The target is a tetratricopeptide repeat protein from Serratia, and the binder is a nanobody.

Target sequence: MNLAGHCQAEHGSSPVAECIRQFETAARQGNAQAQLMLARWYQTQPAGEKTALSWLQKAAAQGEPAALALMARRHETGNGVEPSPAIARREYRQSAALGNPQAQRWLAEHSEGTEKLMWYQKAAQVGDVAAQRWLS

Starting nanobody sequence: QVQLQESGGGLVQAGGSLRLSCAASGITISTNNMAWYRQTPGKQRERIAIIFKDGRTSYVDSVKGRFTISRDDAKNTMYLQMNSLIPEDTAVYYCNLYFIGFFSDEDFWGRGTQVTVSS

This is the structural model for those sequences.
Amino acid sequence: MNLAGHCQAEHGSSPVAECIRQFETAARQGNAQAQLMLARWYQTQPAGEKTALSWLQKAAAQGEPAALALMARRHETGNGVEPSPAIARREYRQSAALGNPQAQRWLAEHSEGTEKLMWYQKAAQVGDVAAQRWLS
Amino acid sequence: QVQLQESGGGLVQAGGSLRLSCAASGITISTNNMAWYRQTPGKQRERIAIIFKDGRTSYVDSVKGRFTISRDDAKNTMYLQMNSLIPEDTAVYYCNLYFIGFFSDEDFWGRGTQVTVSS
């Protein structure tokens, strides 16, 4: 569930701003899940891209697996950071090792031989449909 | 497969206009936020305009008033109308679709189209 859906479920549509402020408080206190959710929220907001990157970097620095995969994608594409395939691959490896299926599938697609098979198997076990299809 | 294809780039004199197009396939643009980015050599890719699924738009200051983002849902195509172009607008322009998934987000990009503004 993204942050907008969570805040609506907790508070209805009217108090979304107060719900977001509560996540900002948790994020400032170091909660990596709150940091990730804020990064996703600000990515979709007007003038929010720099704020989104700042929160994403903090979540990734704490090892949040989805934040690592999203930072890897930024380094892969050069979005808000200098492009670096080497940094992207390292971040994808960290994310995949922590169980992130998107990162596991990315490694499967960018690996060869037994490593490719291993990463597809891991991604499929956690429900990645493309990995399940590849193995079938 | 999701594919985004930019077109409409080229060489234009300062003060001129261009209209960029981004045709999408494999995904519906009307239910997603879409954006235009640009990148100059030695710099990071920057978002310059976004159109939200609810139709709201937002621009960075350097293009506000000169560029207009829009979409045609029937053609599944996003546009960037660029007026009053200046040499500083020279860049590769990228179409972007940020998909918010149930488990993780997906970030789709076109290959880019070069815009060159001569003085």

Every structure and every binding outcome described here is computed, not measured, so whether any of these designs really binds is unknown.

What happens if the tyrosine at position 98, in the nanobody's long CDR3 loop, becomes asparagine? The mutation is Y98N, made in the starting design, which serves as the first parent; after that, the parent is always the best design so far. The predicted placement of this parent on the target is too uncertain to say what Y98 touches. The variant underperforms in silico, and the parent stays. N98 has no dependable contacts either, so the contacts can't explain the result. Asparagine does give up an aromatic ring for a small polar group, which may be part of it.

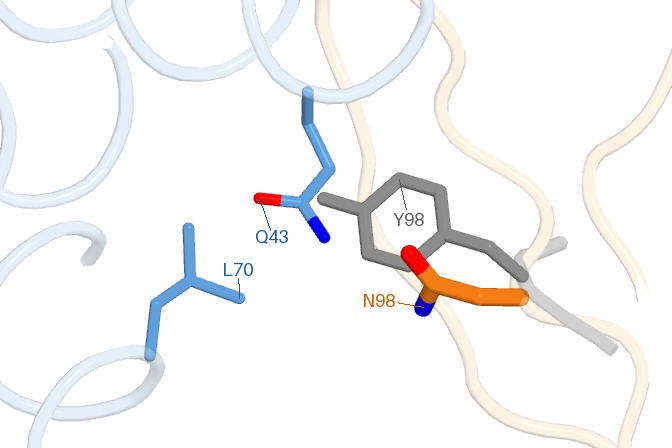
Close-up of Y98N, with the old side chain in gray, the new one in orange and the target's Q43 and L70 in blue. These views use one predicted model apiece and draw its polar contacts as dashes; the text counts only contacts that most of the models share.

Further along CDR3, can S104 lose its hydroxyl while D107 grows by one carbon? This variant combines S104A and D107E. The parent's uncertain placement again leaves the old contacts of both residues unknown. The prediction puts the pair behind the parent, which is kept. No reliable new contacts emerge, and because the mutations arrive together, neither can be blamed alone. D107E keeps the negative charge, so a loss of charge at 107 is not the explanation.

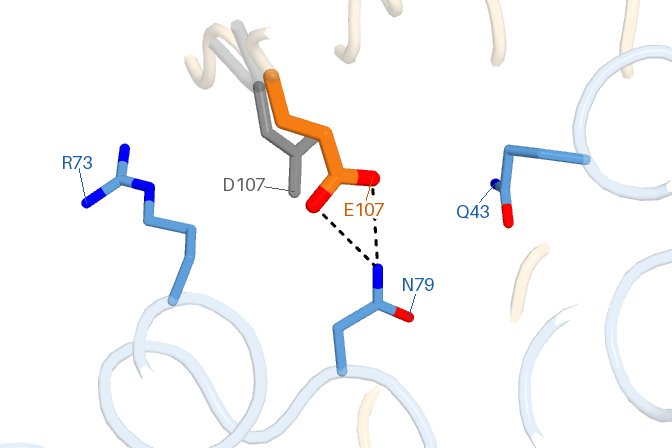
Close-up of D107E, with the target's Q43, R73 and N79.

What if position 107 gives up its charge altogether? D107S swaps the acidic side chain for a short, neutral one, with the contacts of D107 still unresolved in the parent. The variant is predicted to diminish binding, so D107 remains. S107 has no clear contacts to report. Losing the negative charge is a possible reason, but nothing in this model can confirm it.

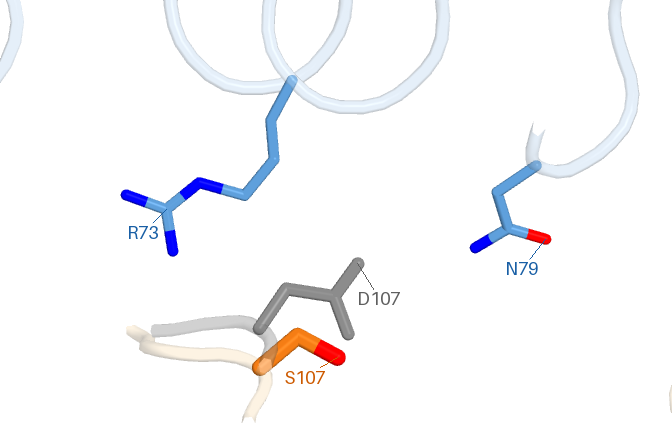
Close-up of D107S, with the target's R73 and N79.

Would a flexible, greasy side chain do better than an aromatic one at position 103, in the middle of CDR3? The mutation is F103L, and what F103 touches in the parent is also unclear. This variant outperforms the parent in silico and replaces it, so L103 is carried forward. L103 now rests against the target's G127. Both side chains are hydrophobic, so the gain may come from leucine's smaller, non-aromatic shape suiting the spot better.

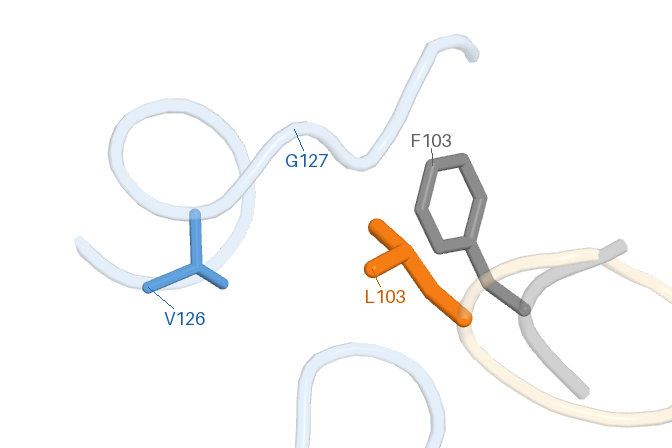
Close-up of F103L, with the target's V126 and G127.

Now for CDR2: what do F52N and T57I do together? In the parent, F52 lies against the target's T44, Q45 and P46, where a helix gives way to a loop, while T57 makes no lasting contact. The pair is predicted to boost binding by a large margin, and both mutations are carried forward. N52 trades the ring's broad contact for a side-chain hydrogen bond to the backbone of T44, and I57 still has no steady partner on the target. Elsewhere, the binder's R45 now meets G78, I50 meets T44 and R56 meets P46, while E106 loses its salt bridge with the target's R105. A plausible reading is that a small polar side chain at 52 lets its neighbors settle closer, but this variant alone can't divide the credit between the two mutations.

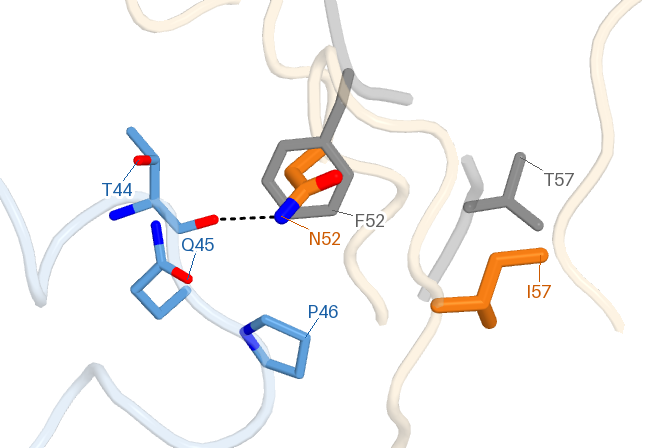
Close-up of F52N and T57I, with the target's T44, Q45 and P46.

Does I50, near the start of CDR2, need to be greasy? I50T tests a smaller, more polar side chain where isoleucine lies against the target's T44. The variant comes out far behind in the prediction, and I50 stays. The placement becomes too uncertain to assign any contacts to T50. The likely reason is the loss of hydrophobic bulk against T44.

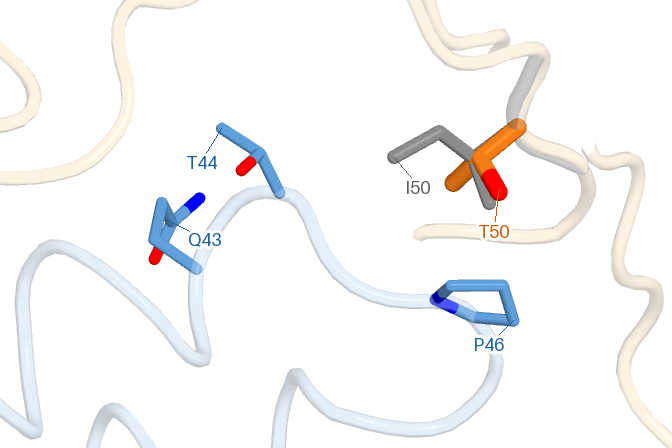
Close-up of I50T, with the variant laid onto the earlier design's pose and the target's Q43, T44 and P46 shown.

Can CDR3 take a long, positive side chain at 101 and a neutral one at 107? This variant carries G101K and D107S. In the parent, G101 makes a hydrogen bond from its backbone to the target's R40, and D107 engages R73 through a salt bridge, side-chain contact and a backbone hydrogen bond. The pair is predicted to diminish binding severely, and the parent is kept. K101 only grazes R40, and S107 retains just the backbone hydrogen bond to R73. The binder's R45 and R56 also lose contacts, although Y37, I100 and D105 pick some up. Charge is the likely problem: lysine brings a positive charge toward R40, which is also positive, and serine cannot pair with R73. How much each mutation costs is not separated here.

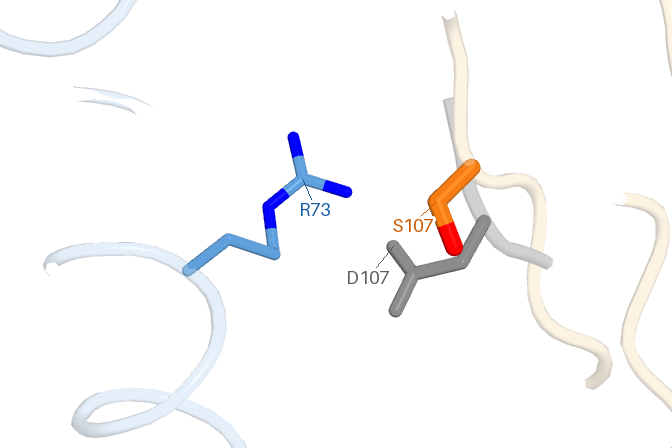
Close-up of D107S, with the target's R73.

Is asparagine really what position 52 wants, now that I57 and L103 are in place? N52F restores the phenylalanine without touching position 57. In the parent, the N52 side chain hydrogen-bonds to the backbone of T44. The variant falls far short of the parent in silico, so N52 stays. F52 regains its contact with T44, Q45 and P46, and E106 regains its salt bridge with the target's R105. In exchange, the binder's N33 and I50 both lose T44, and S58 loses its hydrogen bond to the backbone of A47. The bulky ring probably costs more in neighboring contacts than it earns itself. This also suggests that N52 matters to the earlier gain, while the share due to I57 remains unknown.

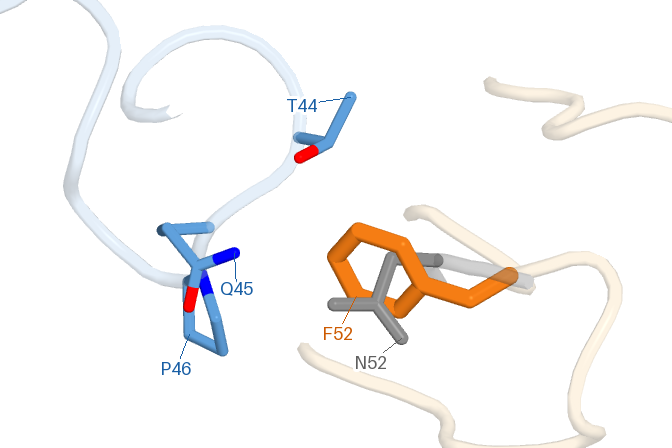
Close-up of N52F, with the target's T44, Q45 and P46.

What does one added hydroxyl do at position 102? F102Y keeps the aromatic ring, which in the parent sits against M1, at the very start of the target. The variant comes out ahead in the prediction, and Y102 is carried forward. The ring keeps its contact with M1, and a hydrogen bond now joins the backbones of the two residues. That new bond does not involve the hydroxyl, so the link between the mutation and the gain is indirect at best.

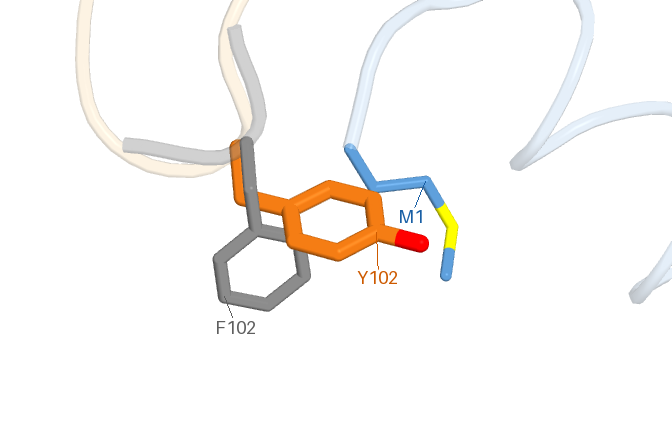
Close-up of F102Y, with the target's M1.

Could histidine stand in for the aspartate at 107? D107H tests this while D107 holds R73 by a salt bridge, side-chain contact and a backbone hydrogen bond. The variant underperforms in silico, and D107 stays. H107 keeps the backbone hydrogen bond to R73, but its side chain now lies against Q43 instead. The binder's Y37 and L103 gain contacts, while R45, R56 and S58 each lose one. The missing negative charge opposite R73 is the likeliest cause.

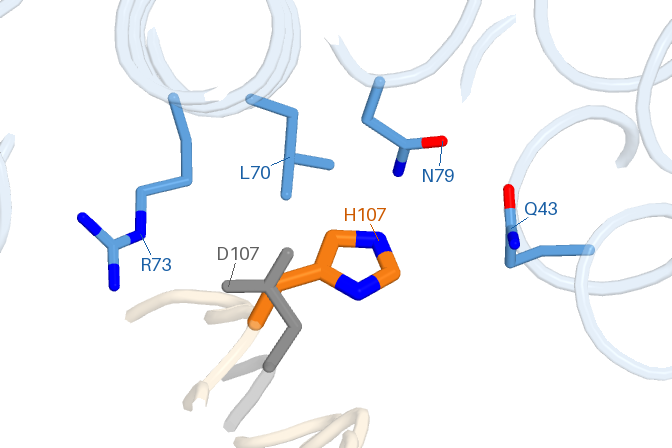
Close-up of D107H, with the target's Q43, L70, R73 and N79.

What if I100, in CDR3, becomes an acid? I100D replaces a greasy side chain that rests against the target's N2 and T44. The prediction places this variant far behind the parent, which is retained. No trustworthy contacts remain for D100. Isoleucine's hydrophobic bulk probably matters here, and a smaller, charged side chain cannot supply it.

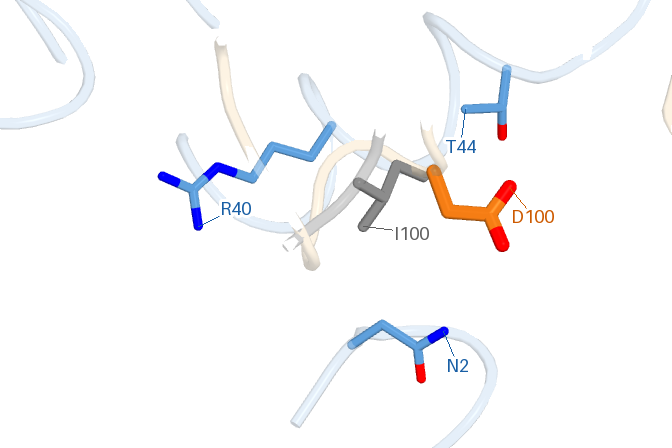
Close-up of I100D, with the target's N2, R40 and T44.

If an aromatic ring sits well at position 98, would a larger one sit better? Y98W starts from a tyrosine that lies against the target's Q43 and T44. The variant is predicted to diminish binding, and Y98 stays. W98 keeps Q43 but exchanges T44 for L70. Y37 gains a hydrogen bond to E49, yet R45 loses contacts with G78 and G80, and R56 loses P46. Tryptophan's extra size may be what disturbs the fit.

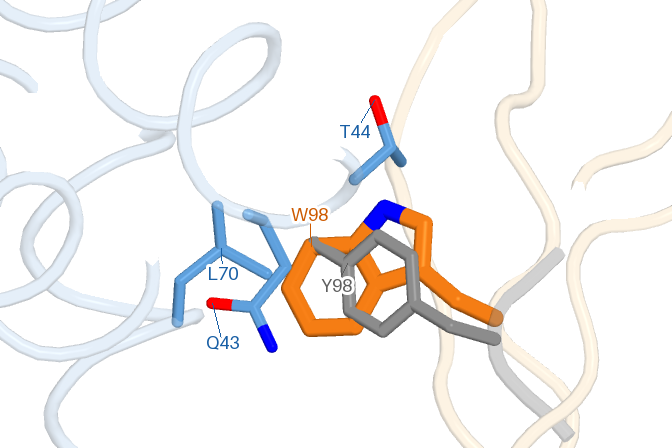
Close-up of Y98W, with the target's Q43, T44 and L70.

Does phenylalanine at 52 fare any differently with Y102 in the parent? The mutation is N52F again, and N52 still hydrogen-bonds through its side chain to the backbone of T44. The result is a steep predicted loss, so the parent stands. F52 again covers T44, Q45 and P46, while I50 loses T44, R56 loses P46 and S58 loses the backbone of A47. The same inference fits: the large ring gains surface of its own at its neighbors' expense.

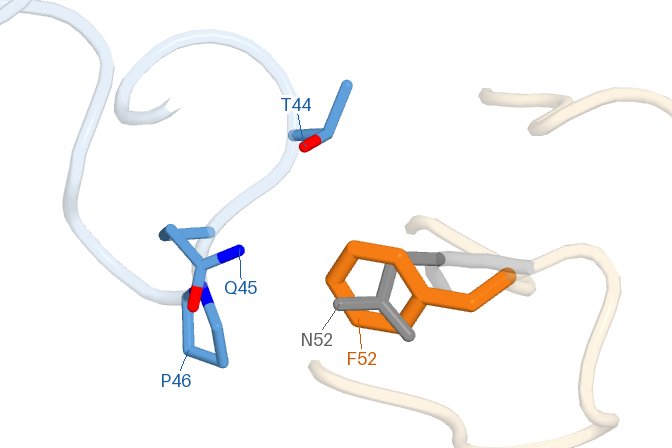
Close-up of N52F in the parent carrying Y102, with the target's T44, Q45 and P46.

Does the kind of positive charge matter at position 53, in CDR2? K53R swaps lysine for arginine where the parent has no steady contact with the target. The two come out level in the prediction, and K53 is kept. R53 makes only slight contact with N2. With the charge preserved and so little touched either way, a neutral result is unsurprising.

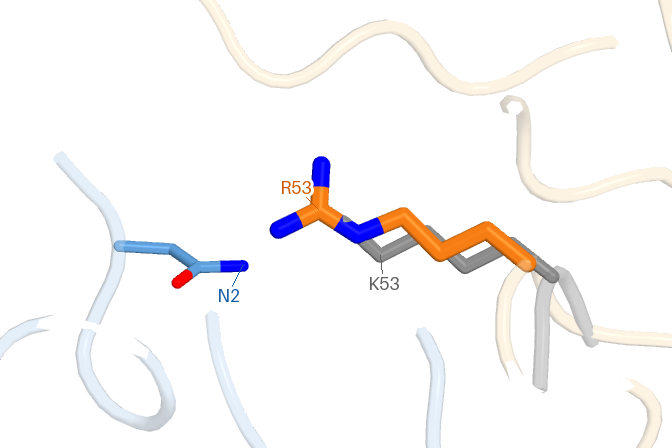
Close-up of K53R, with the target's N2.

And the reverse swap at position 56? R56K replaces an arginine that lies against the target's P46. The variant is predicted to bind about as well as the parent, which remains in place. K56 rests against P46 too. Both side chains are long and positively charged, which probably explains why so little changes.

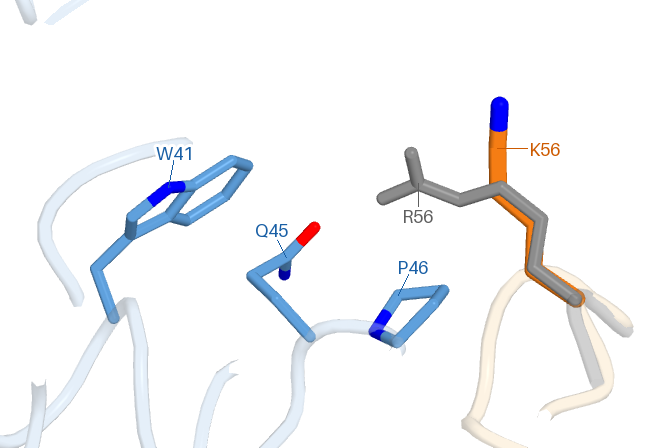
Close-up of R56K, with the target's W41, Q45 and P46.

The best design overall therefore carries F52N, T57I, F102Y and F103L, and it is predicted to bind far better than the starting nanobody.

Final nanobody sequence: QVQLQESGGGLVQAGGSLRLSCAASGITISTNNMAWYRQTPGKQRERIAIINKDGRISYVDSVKGRFTISRDDAKNTMYLQMNSLIPEDTAVYYCNLYFIGYLSDEDFWGRGTQVTVSS

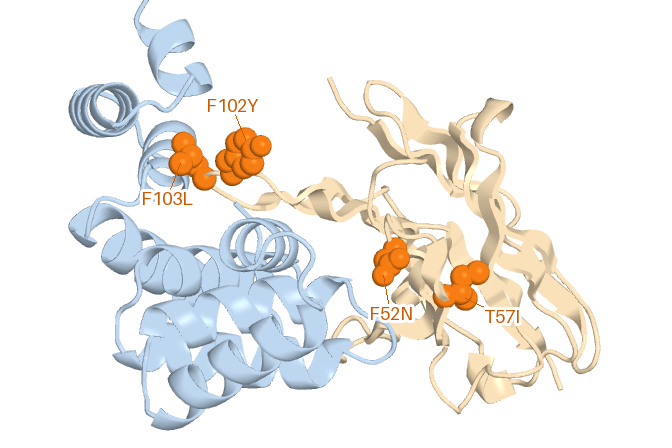
The whole final complex, with the target in pale blue, the nanobody in pale orange and the side chains that differ from the start as orange spheres.

What does this target want from a binder? Around T44, the predictions favor compact hydrophobic side chains at 50 and 100, and a small polar one at 52 that can hydrogen-bond to the backbone. Threonine at 50, aspartate at 100 and phenylalanine at 52 are all predicted to cost a great deal. Tyrosine is the best choice tried at 98, ahead of both asparagine and tryptophan.

The target's arginines call for acids. D107 pairs with R73, and every replacement tried there is predicted to do worse, although glutamate was tried only alongside S104A. D105 forms a salt bridge with R40 in the final model but was never varied. Nearby, G101 is best left alone, since lysine there was part of a heavily penalized pair. The charges reverse at the target's E49, which forms a salt bridge with the binder's R47, also untested.

Much of the remaining modelled interface runs along the target's backbone, where R45 reaches T77, G78 and G80, Q44 reaches V81 and S58 reaches A47. Mutations elsewhere can disturb these contacts, so a new side chain should be judged by what its neighbors lose as well as by what it touches. Tyrosine at 102 and leucine at 103 are favored, though the contacts only partly show why, and the value of I57 on its own is unresolved. At 53 and 56, lysine and arginine look interchangeable.